Interviewer: The target is a KTSC domain-containing protein from Thiotrichales, and the binder is an antibody Fv. Residues are numbered sequentially along each chain.

Target sequence: MQYYQNLSGKSGVSTYAVSDDAILVEFRSGATYLYTEAQVGKANFSAMQALAKQGKGLSSFIARQVRKTFMKKFV

Starting design, VH then VL: VH: QVQLVQSGAEVKKPGASVKVSCKASGYNFTNSFINWVRQATGQGLEWMGGMDPNNGDKGYAQKFQGRVTMTTNTAISTAYMELSSLRSEDTAVYYCVRLDLQTTGALLSRVYDPWGQGTLVTVSS VL: QSVLTQPPSASGTPGQRVTISCSGSSSNIGRGSVSWYQQLPGTAPKLLIYSNNKRLSGVPDRFSGSKSGTSASLAIGGLQSEDEADYYCAANLPDDIMGLVFGGGTRLTVL

Modelled complex:
Amino acid sequence: MQYYQNLSGKSGVSTYAVSDDAILVEFRSGATYLYTEAQVGKANFSAMQALAKQGKGLSSFIARQVRKTFMKKFV
Amino acid sequence: QVQLVQSGAEVKKPGASVKVSCKASGYNFTNSFINWVRQATGQGLEWMGGMDPNNGDKGYAQKFQGRVTMTTNTAISTAYMELSSLRSEDTAVYYCVRLDLQTTGALLSRVYDPWGQGTLVTVSS
Amino acid sequence: QSVLTQPPSASGTPGQRVTISCSGSSSNIGRGSVSWYQQLPGTAPKLLIYSNNKRLSGVPDRFSGSKSGTSASLAIGGLQSEDEADYYCAANLPDDIMGLVFGGGTRLTVL
């Protein structure tokens, strides 16, 4: 997992990892979610990859645009 | 040590069903996917489907839609694959395989390891 | 009828380097990652290479994988008699976290 830069200082996202068609997002709560391009759509997935690398806006994007459209939640 | 141990060989008649079990140990069963792959004698490998033991989500190869059912019992860390309406061409060794999602820095990897020892199912009249 | 194309056989002598090719398309190898499996006679497949070129722990470094475009390759350097086995490539299905497509397999003979 790569540490999320959290440039806002307010994000609940801790770490992430990506492939061509999936992104794994760990939150500070300890919960980790797998999102796939198939589940969230091409546009949303491309945005998630970019926001993860930029270190800003990923948590709010998930909350607003992706919501609960994850493939798997890890406990 | 991560292990998958499968049930023993089965002999079935055409039209019957078979249910193969796969007991997992050495890892958190609900944190990985379980997949099933078969191999007819002298033939190649064929992915049948998989499931998430945590939420019960399943994906079956189109060839097996309507004949295959994949289930788990998380209390005993065991996966099951049931194949119905058996034909002679279903004679094969059936493998369970863990799909683990592993990370190296920002890279997400799909790791199909380990494999169970295999279960021979023979369908003969 | 396999989605990925492998040569049905390959051979080499001890100490040589052999390569096994795996041809796919833009919908599998071109978008996803490749893995390689060794199957010794009478045994279950064993993962060698995942994510195109990463060796599983315990796999000798004479095994290496690569991917270019819609094709992948497994190379075995310093060939040994115990390398005689069937080798399968696989690729992730597009947009399916669990799905795999396999090559038809390559039977490697060590002469």

Every structure and binding outcome discussed here is computed; none has been measured.

The starting design is the first parent sequence, meaning the best so far. Which direction does predicted binding move with A106G in VH plus P94R and D95E in VL?

Designer: Upward, by prediction, so all three substitutions join the parent sequence. In CDR-H3, Ala106 packs against the target's Gln2 and pairs backbone to backbone with its Val18; Gly106 keeps only the pairing. In CDR-L3, Pro94 has no steady contact, whereas Arg94 forms a salt bridge with the target's Glu37. Asp95 sits near that same glutamate, like charge beside like, while Glu95 just grazes Ala38. The new opposite-charge pair probably helps, but the three shares can't be separated.

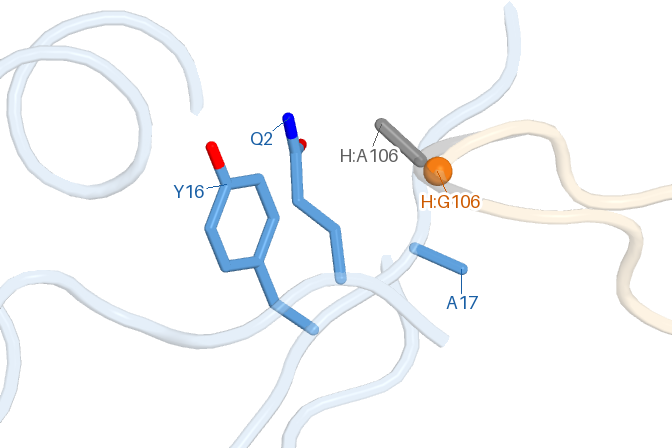
Close-up of VH A106G, with the old side chain gray, the new one orange, and the target's Gln2, Tyr16 and Ala17 blue. Dashes in these pictures mark polar contacts in a single prediction; the text goes by what most predictions agree on, which may be fewer bonds.

Interviewer: Any predicted binding penalty from D52S, L101I and G106F, all in VH?

Designer: Yes, a large one is predicted, and the parent sequence stays as it is. There, Asp52 in CDR-H2 packs on the target's Lys72 and forms a salt bridge with it, Leu101 in CDR-H3 packs on Leu34, and Gly106 pairs with Val18 through its backbone. The variant has no reliable modelled placement, so its new contacts can't be read. Serine can't replace aspartate's charge beside Lys72, which may be part of the problem, though the trio hides which change matters most.

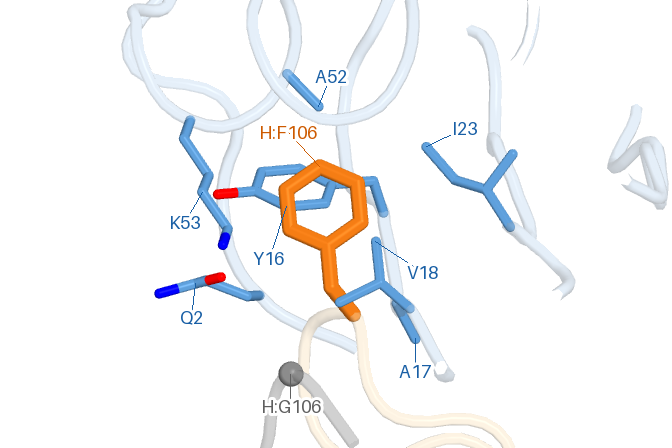
VH G106F laid onto the earlier design's pose, with the target's Gln2, Tyr16, Ala17, Val18, Ile23, Ala52 and Lys53.

Interviewer: Give a verdict on L108N in VH: tighter, looser or the same?

Designer: Much looser, the predictions say, so Leu108 stays. This CDR-H3 leucine packs among the target's Ala17, Val18, Ala22 and Leu24, and its backbone pairs with Val18. With Asn108 the model finds no dependable pose. The likely reason is polarity: asparagine is a poor match for such greasy surroundings. As the only change, it takes the whole loss.

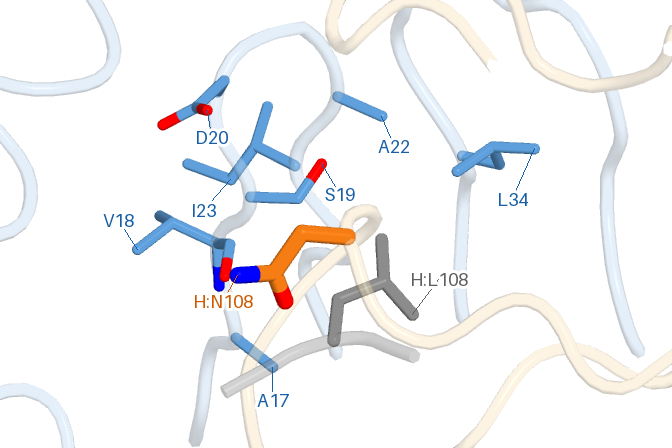
VH L108N laid onto the earlier design's pose, with the target's Ala17, Val18, Ser19, Asp20, Ala22, Ile23 and Leu34.

Interviewer: Do S32N and G106Q in VH, together with R31E in VL, strengthen the predicted binding?

Designer: No, it is expected to stay about the same, and none of them is carried forward. In CDR-H1, Asn32 grazes the target's Lys72 just as Ser32 does. Gln106 adds packing on Gln2 and keeps the backbone pairing with Val18. In CDR-L1, Arg31 lightly touches Asp20 and Glu37, while Glu31 reaches only Asp20; nearby, the backbone of VL Ser33 gains a hydrogen bond to Asp20. The main contacts survive, which probably explains the flat result.

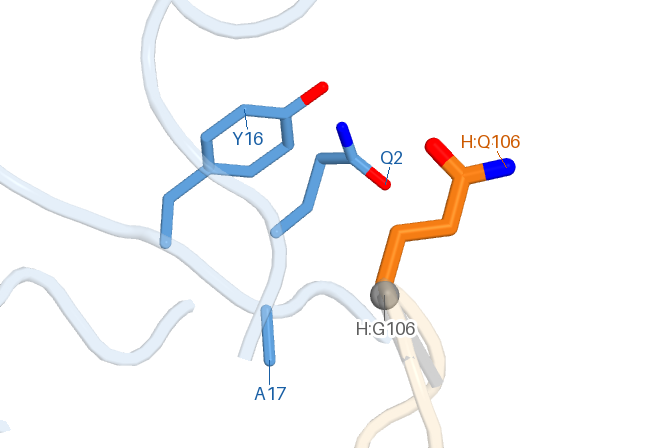
Close-up of VH G106Q, with the target's Gln2, Tyr16 and Ala17.

Interviewer: Which direction does predicted binding move with S32I in VH and G32S in VL?

Designer: Nowhere; the prediction is flat, and the parent sequence is unchanged. Ile32 in CDR-H1 loses the light touch on the target's Lys72, and Ser32 in CDR-L1 brushes Asp20 much as Gly32 does. In CDR-H3, the backbone pairing with Met1 passes from Gly105 to Thr103. Both substituted positions sit at the margin of the interface, so a small effect is unsurprising.

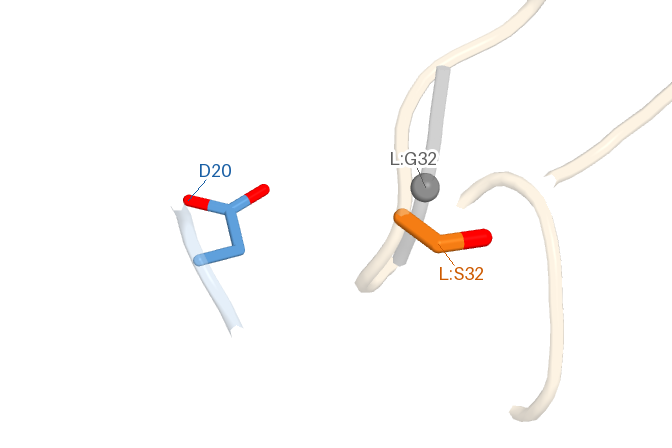
Close-up of VL G32S, with the target's Asp20.

Interviewer: Any predicted penalty from D52N and L101G in VH with R94T in VL?

Designer: Yes, a heavy one is predicted, so all three are dropped. The parent sequence has Asp52 in a salt bridge with the target's Lys72, Leu101 packed on Leu34, and Arg94 in a salt bridge with Glu37. No trustworthy pose emerges for the variant. Asparagine and threonine are both uncharged, so neither can keep its salt bridge, and glycine has no side chain to cover Leu34. Any of these losses could contribute; the combination doesn't say how much.

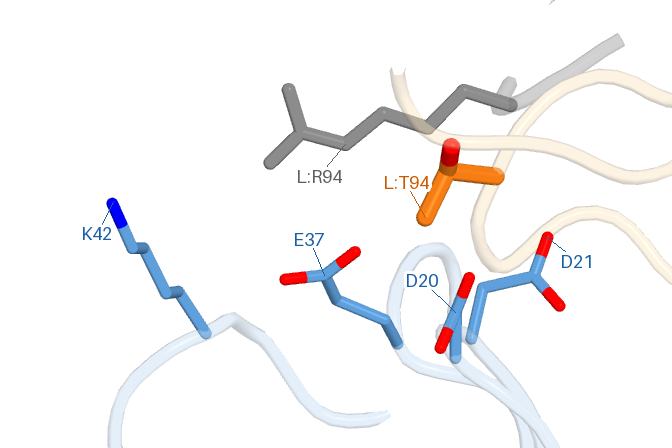
VL R94T laid onto the earlier design's pose, with the target's Asp20, Asp21, Glu37 and Lys42.

Interviewer: Your verdict on Q102N in VH: tighter, looser or the same?

Designer: Tighter, by prediction, and Asn102 enters the parent sequence. The contacts don't explain why. Neither Gln102 nor Asn102, in CDR-H3, holds a steady contact with the target. The backbone pairing with the target's Met1 moves from Gly105 to Thr103, but the same shift accompanies the flat result for S32I with G32S. The gain does belong to this substitution, since nothing else changes.

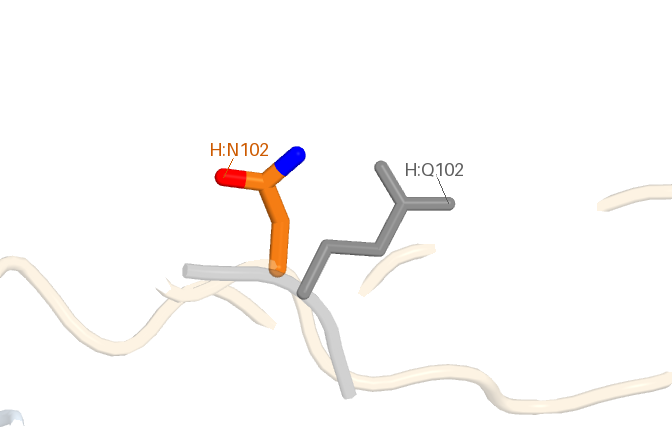
Close-up of VH Q102N, where no target residue is close enough to be drawn.

Interviewer: Do F33T, D52N and T104S, all in VH, strengthen the predicted binding?

Designer: No, binding is expected to get weaker, and the parent sequence stands. Phe33 in CDR-H1 packs on the target's Leu34, Met71 and Lys72; Thr33 holds nothing steadily. Asn52 loses both the packing and the salt bridge with Lys72, while Ser104 grazes Met1 as Thr104 does. VL Arg31 gains a salt bridge with Glu37, but several contacts elsewhere disappear, including the hydrogen bond from Thr30's backbone to Lys72. The smaller threonine and uncharged asparagine probably leave Lys72 poorly held, though their shares are unknown.

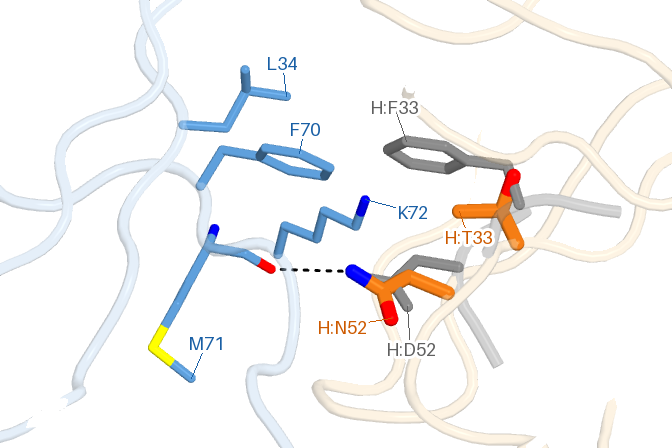
Close-up of VH F33T and D52N, with the target's Leu34, Phe70, Met71 and Lys72.

Interviewer: Back to position 108 in VH. Which direction does predicted binding move with L108G?

Designer: Sharply downward, according to the predictions, so leucine remains. In the current parent sequence, Leu108 packs on the target's Ala17, Val18, Ala22, Ile23 and Leu24. The variant yields no pose worth trusting. Glycine has no side chain to fill that greasy site, the probable cause of a loss that rests on this substitution alone.

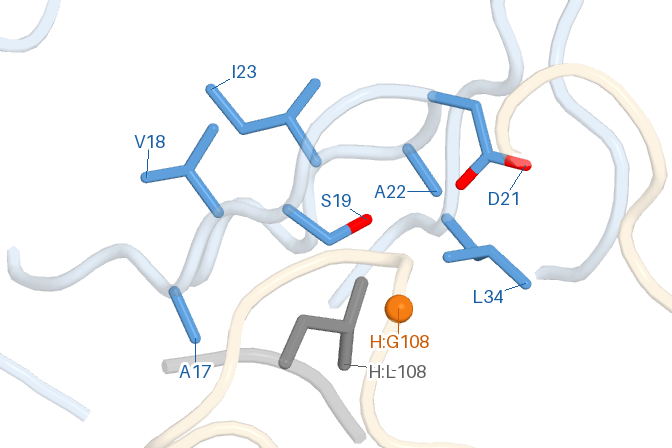
VH L108G laid onto the earlier design's pose, with the target's Ala17, Val18, Ser19, Asp21, Ala22, Ile23 and Leu34.

Interviewer: And a greasy replacement there: any predicted penalty from L108F in VH?

Designer: Yes, again a large one in the predictions, and Leu108 is kept. The same packing and backbone pairing with Val18 are at stake, and once more the modelled pose is unreliable. Phenylalanine is greasy too, so greasiness alone is evidently not enough. Its larger, flat ring may simply not fit where leucine does.

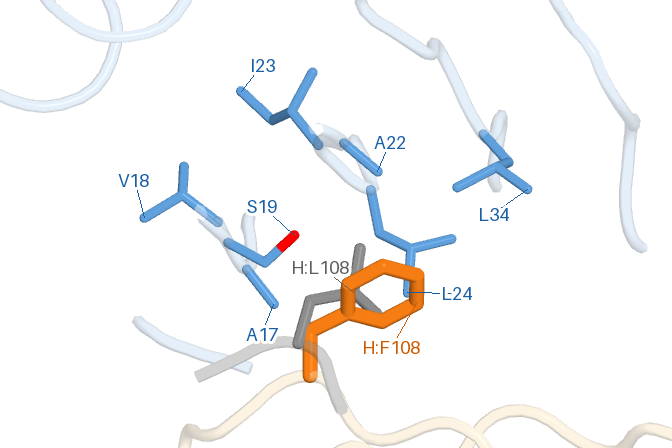
Close-up of VH L108F, with the target's Ala17, Val18, Ser19, Ala22, Ile23, Leu24 and Leu34.

Interviewer: Turning to VL, give a verdict on R31H with I97S: tighter, looser or the same?

Designer: Much looser, by prediction, and neither is kept. His31 in CDR-L1 actually gains contacts, packing on the target's Asp21 and hydrogen bonding to Glu37. In CDR-L3, however, Ile97 packs on Leu34, Thr36 and Met71, and Ser97 keeps only Thr36. Arg94 also loses its contacts with Asp20 and Asp21 and ends up near Lys42, like charge by like charge. Small, polar serine is probably a poor cover for Leu34 and Met71, but the pair isn't separated.

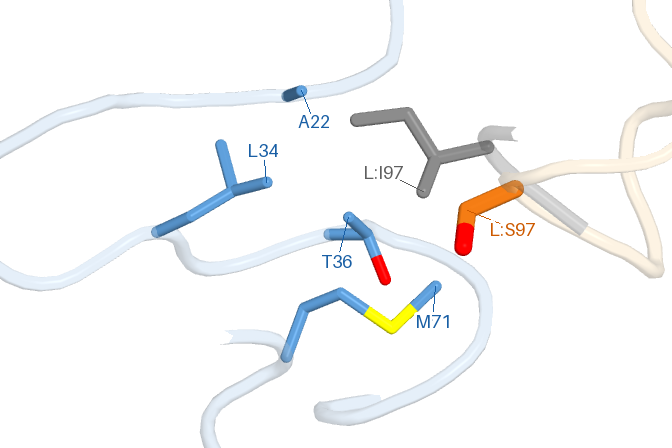
Close-up of VL I97S, with the target's Ala22, Leu34, Thr36 and Met71.

Interviewer: Do N54D, T103V and R110E in VH strengthen the predicted binding?

Designer: No, binding is predicted to become far weaker, so the parent sequence holds. Asn54 in CDR-H2 only grazes the target's Lys72 and Lys73. In CDR-H3, Thr103 packs on Met1 and Ala17, and its side chain hydrogen bonds to Met1's backbone; Arg110 forms a salt bridge with Asp21. The variant's pose is too uncertain to read. R110E would set a negative charge near Asp21, a plausible source of trouble, but the other two changes can't be excluded.

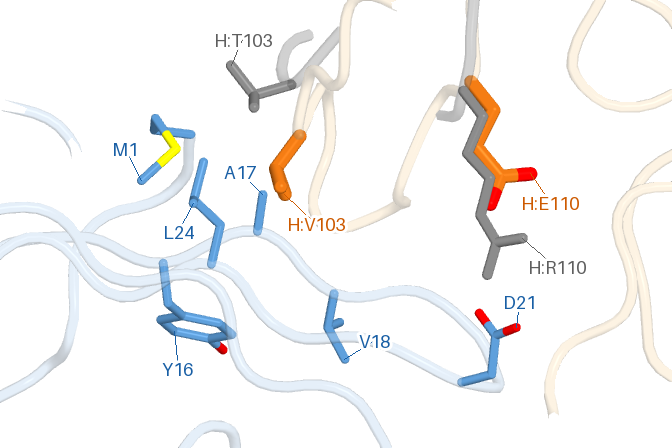
VH T103V and R110E laid onto the earlier design's pose, with the target's Met1, Tyr16, Ala17, Val18, Asp21 and Leu24.

Interviewer: Which direction does predicted binding move with S32K and T103G in VH?

Designer: Steeply downward in the predictions, and both are left out. Lys32 grazes the target's Lys72, as Ser32 does. Gly103 keeps its backbone pairing with Met1 but loses the side chain's hydrogen bond to Met1's backbone and its packing on Met1 and Ala17. VH Asn31 gains packing on Phe74, while VL loses Arg94's hydrogen bond to Asp20's backbone and Ile97's packing on Thr36. Losing the threonine side chain probably hurts, though lysine near Lys72 may add to it.

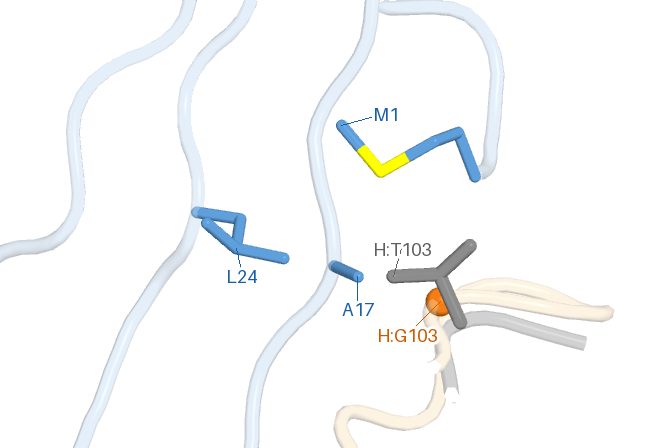
Close-up of VH T103G, with the target's Met1, Ala17 and Leu24.

Interviewer: Any predicted penalty from N55G and D57Q, both in VH?

Designer: None; a gain is predicted, and both enter the parent sequence. In CDR-H2, Asn55 and Asp57 each just brush the target's Met71. Gly55 has no steady contact, but Gln57 packs on Met71 and its side chain hydrogen bonds to Gln39 and to the backbone of Phe70 and Met71. Those polar contacts are the likeliest source of the gain, although N55G isn't tested alone.

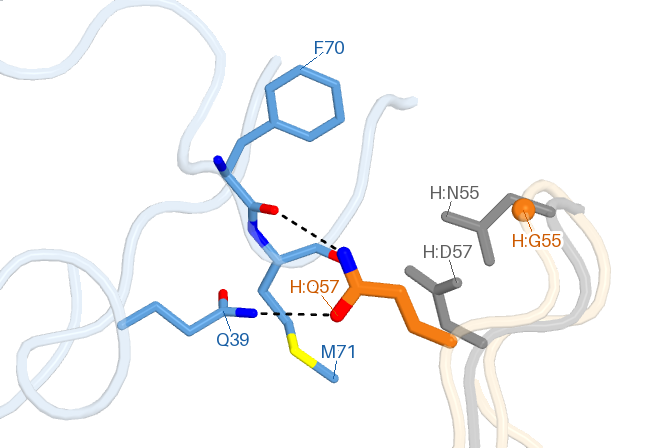
Close-up of VH D57Q and N55G, with the target's Gln39, Phe70 and Met71.

Interviewer: Give a verdict on T30W, D52W and Q57M in VH: tighter, looser or the same?

Designer: Far looser, by prediction, so the parent sequence is unchanged. Trp30 loses the backbone hydrogen bond to the target's Lys72. Trp52 merely skims Lys72, Lys73 and Phe74, without the salt bridge. Met57 still packs on Met71 but drops every hydrogen bond Gln57 makes, and Asn54 loses its own to Lys73's backbone. Large, uncharged tryptophan is a poor stand-in for aspartate beside a lysine, though the damage can't be divided among the three.

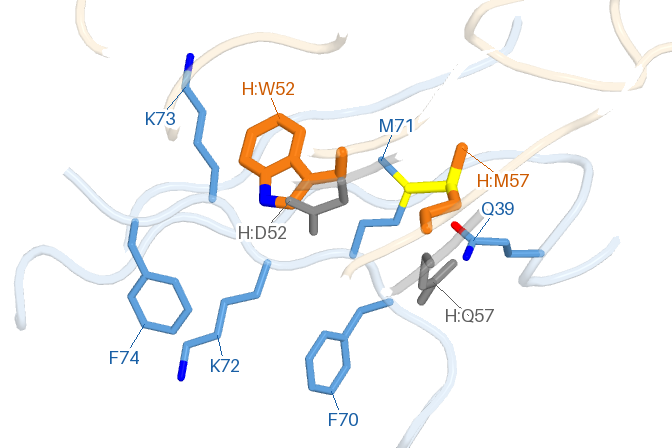
Close-up of VH Q57M and D52W, with the target's Gln39, Phe70, Met71, Lys72, Lys73 and Phe74.

Interviewer: Which design comes out best overall?

Designer: The current parent sequence, predicted to bind far better than the starting design. It carries N55G, D57Q, Q102N and A106G in VH, and P94R and D95E in VL.

Final design, VH then VL: VH: QVQLVQSGAEVKKPGASVKVSCKASGYNFTNSFINWVRQATGQGLEWMGGMDPNGGQKGYAQKFQGRVTMTTNTAISTAYMELSSLRSEDTAVYYCVRLDLNTTGGLLSRVYDPWGQGTLVTVSS VL: QSVLTQPPSASGTPGQRVTISCSGSSSNIGRGSVSWYQQLPGTAPKLLIYSNNKRLSGVPDRFSGSKSGTSASLAIGGLQSEDEADYYCAANLREDIMGLVFGGGTRLTVL

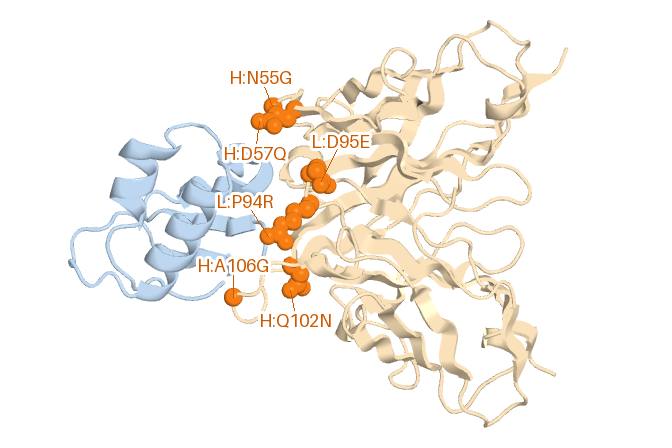
The whole final complex, target pale blue and binder pale orange, with the side chains that differ from the start as orange spheres.

Interviewer: So what does this target want from a binder?

Designer: The predictions favor leucine at VH 108 above all. Asparagine, glycine and phenylalanine each fail there alone, so the site seems to want a greasy side chain of the right size and shape. Around it, VH Leu101 and VL Ile97 cover Leu34, and VH Phe33 and VL Ile97 also reach Met71. Keep these greasy, though the evidence comes only from combined substitutions.

Charge should oppose charge. VH Asp52 faces Lys72, VH Arg110 faces Asp21, and VL Arg94 faces Glu37. Every variant that removes one of these charges is predicted to bind worse, but always with other changes present.

At VH 103, threonine offers both packing and a hydrogen bond at Met1; valine and glycine appear only in losing combinations. At VH 57, glutamine's polar, reaching side chain looks better suited than aspartate or methionine, again with companions. VH 106 accepts glycine or glutamine while its backbone pairs with Val18; bulky phenylalanine is a risk.

The margins are more forgiving. VH 32 tolerates asparagine or isoleucine, and VL 31 tolerates glutamate, in variants predicted to bind about the same. And asparagine at VH 102 is worth keeping, even though its contacts don't say why.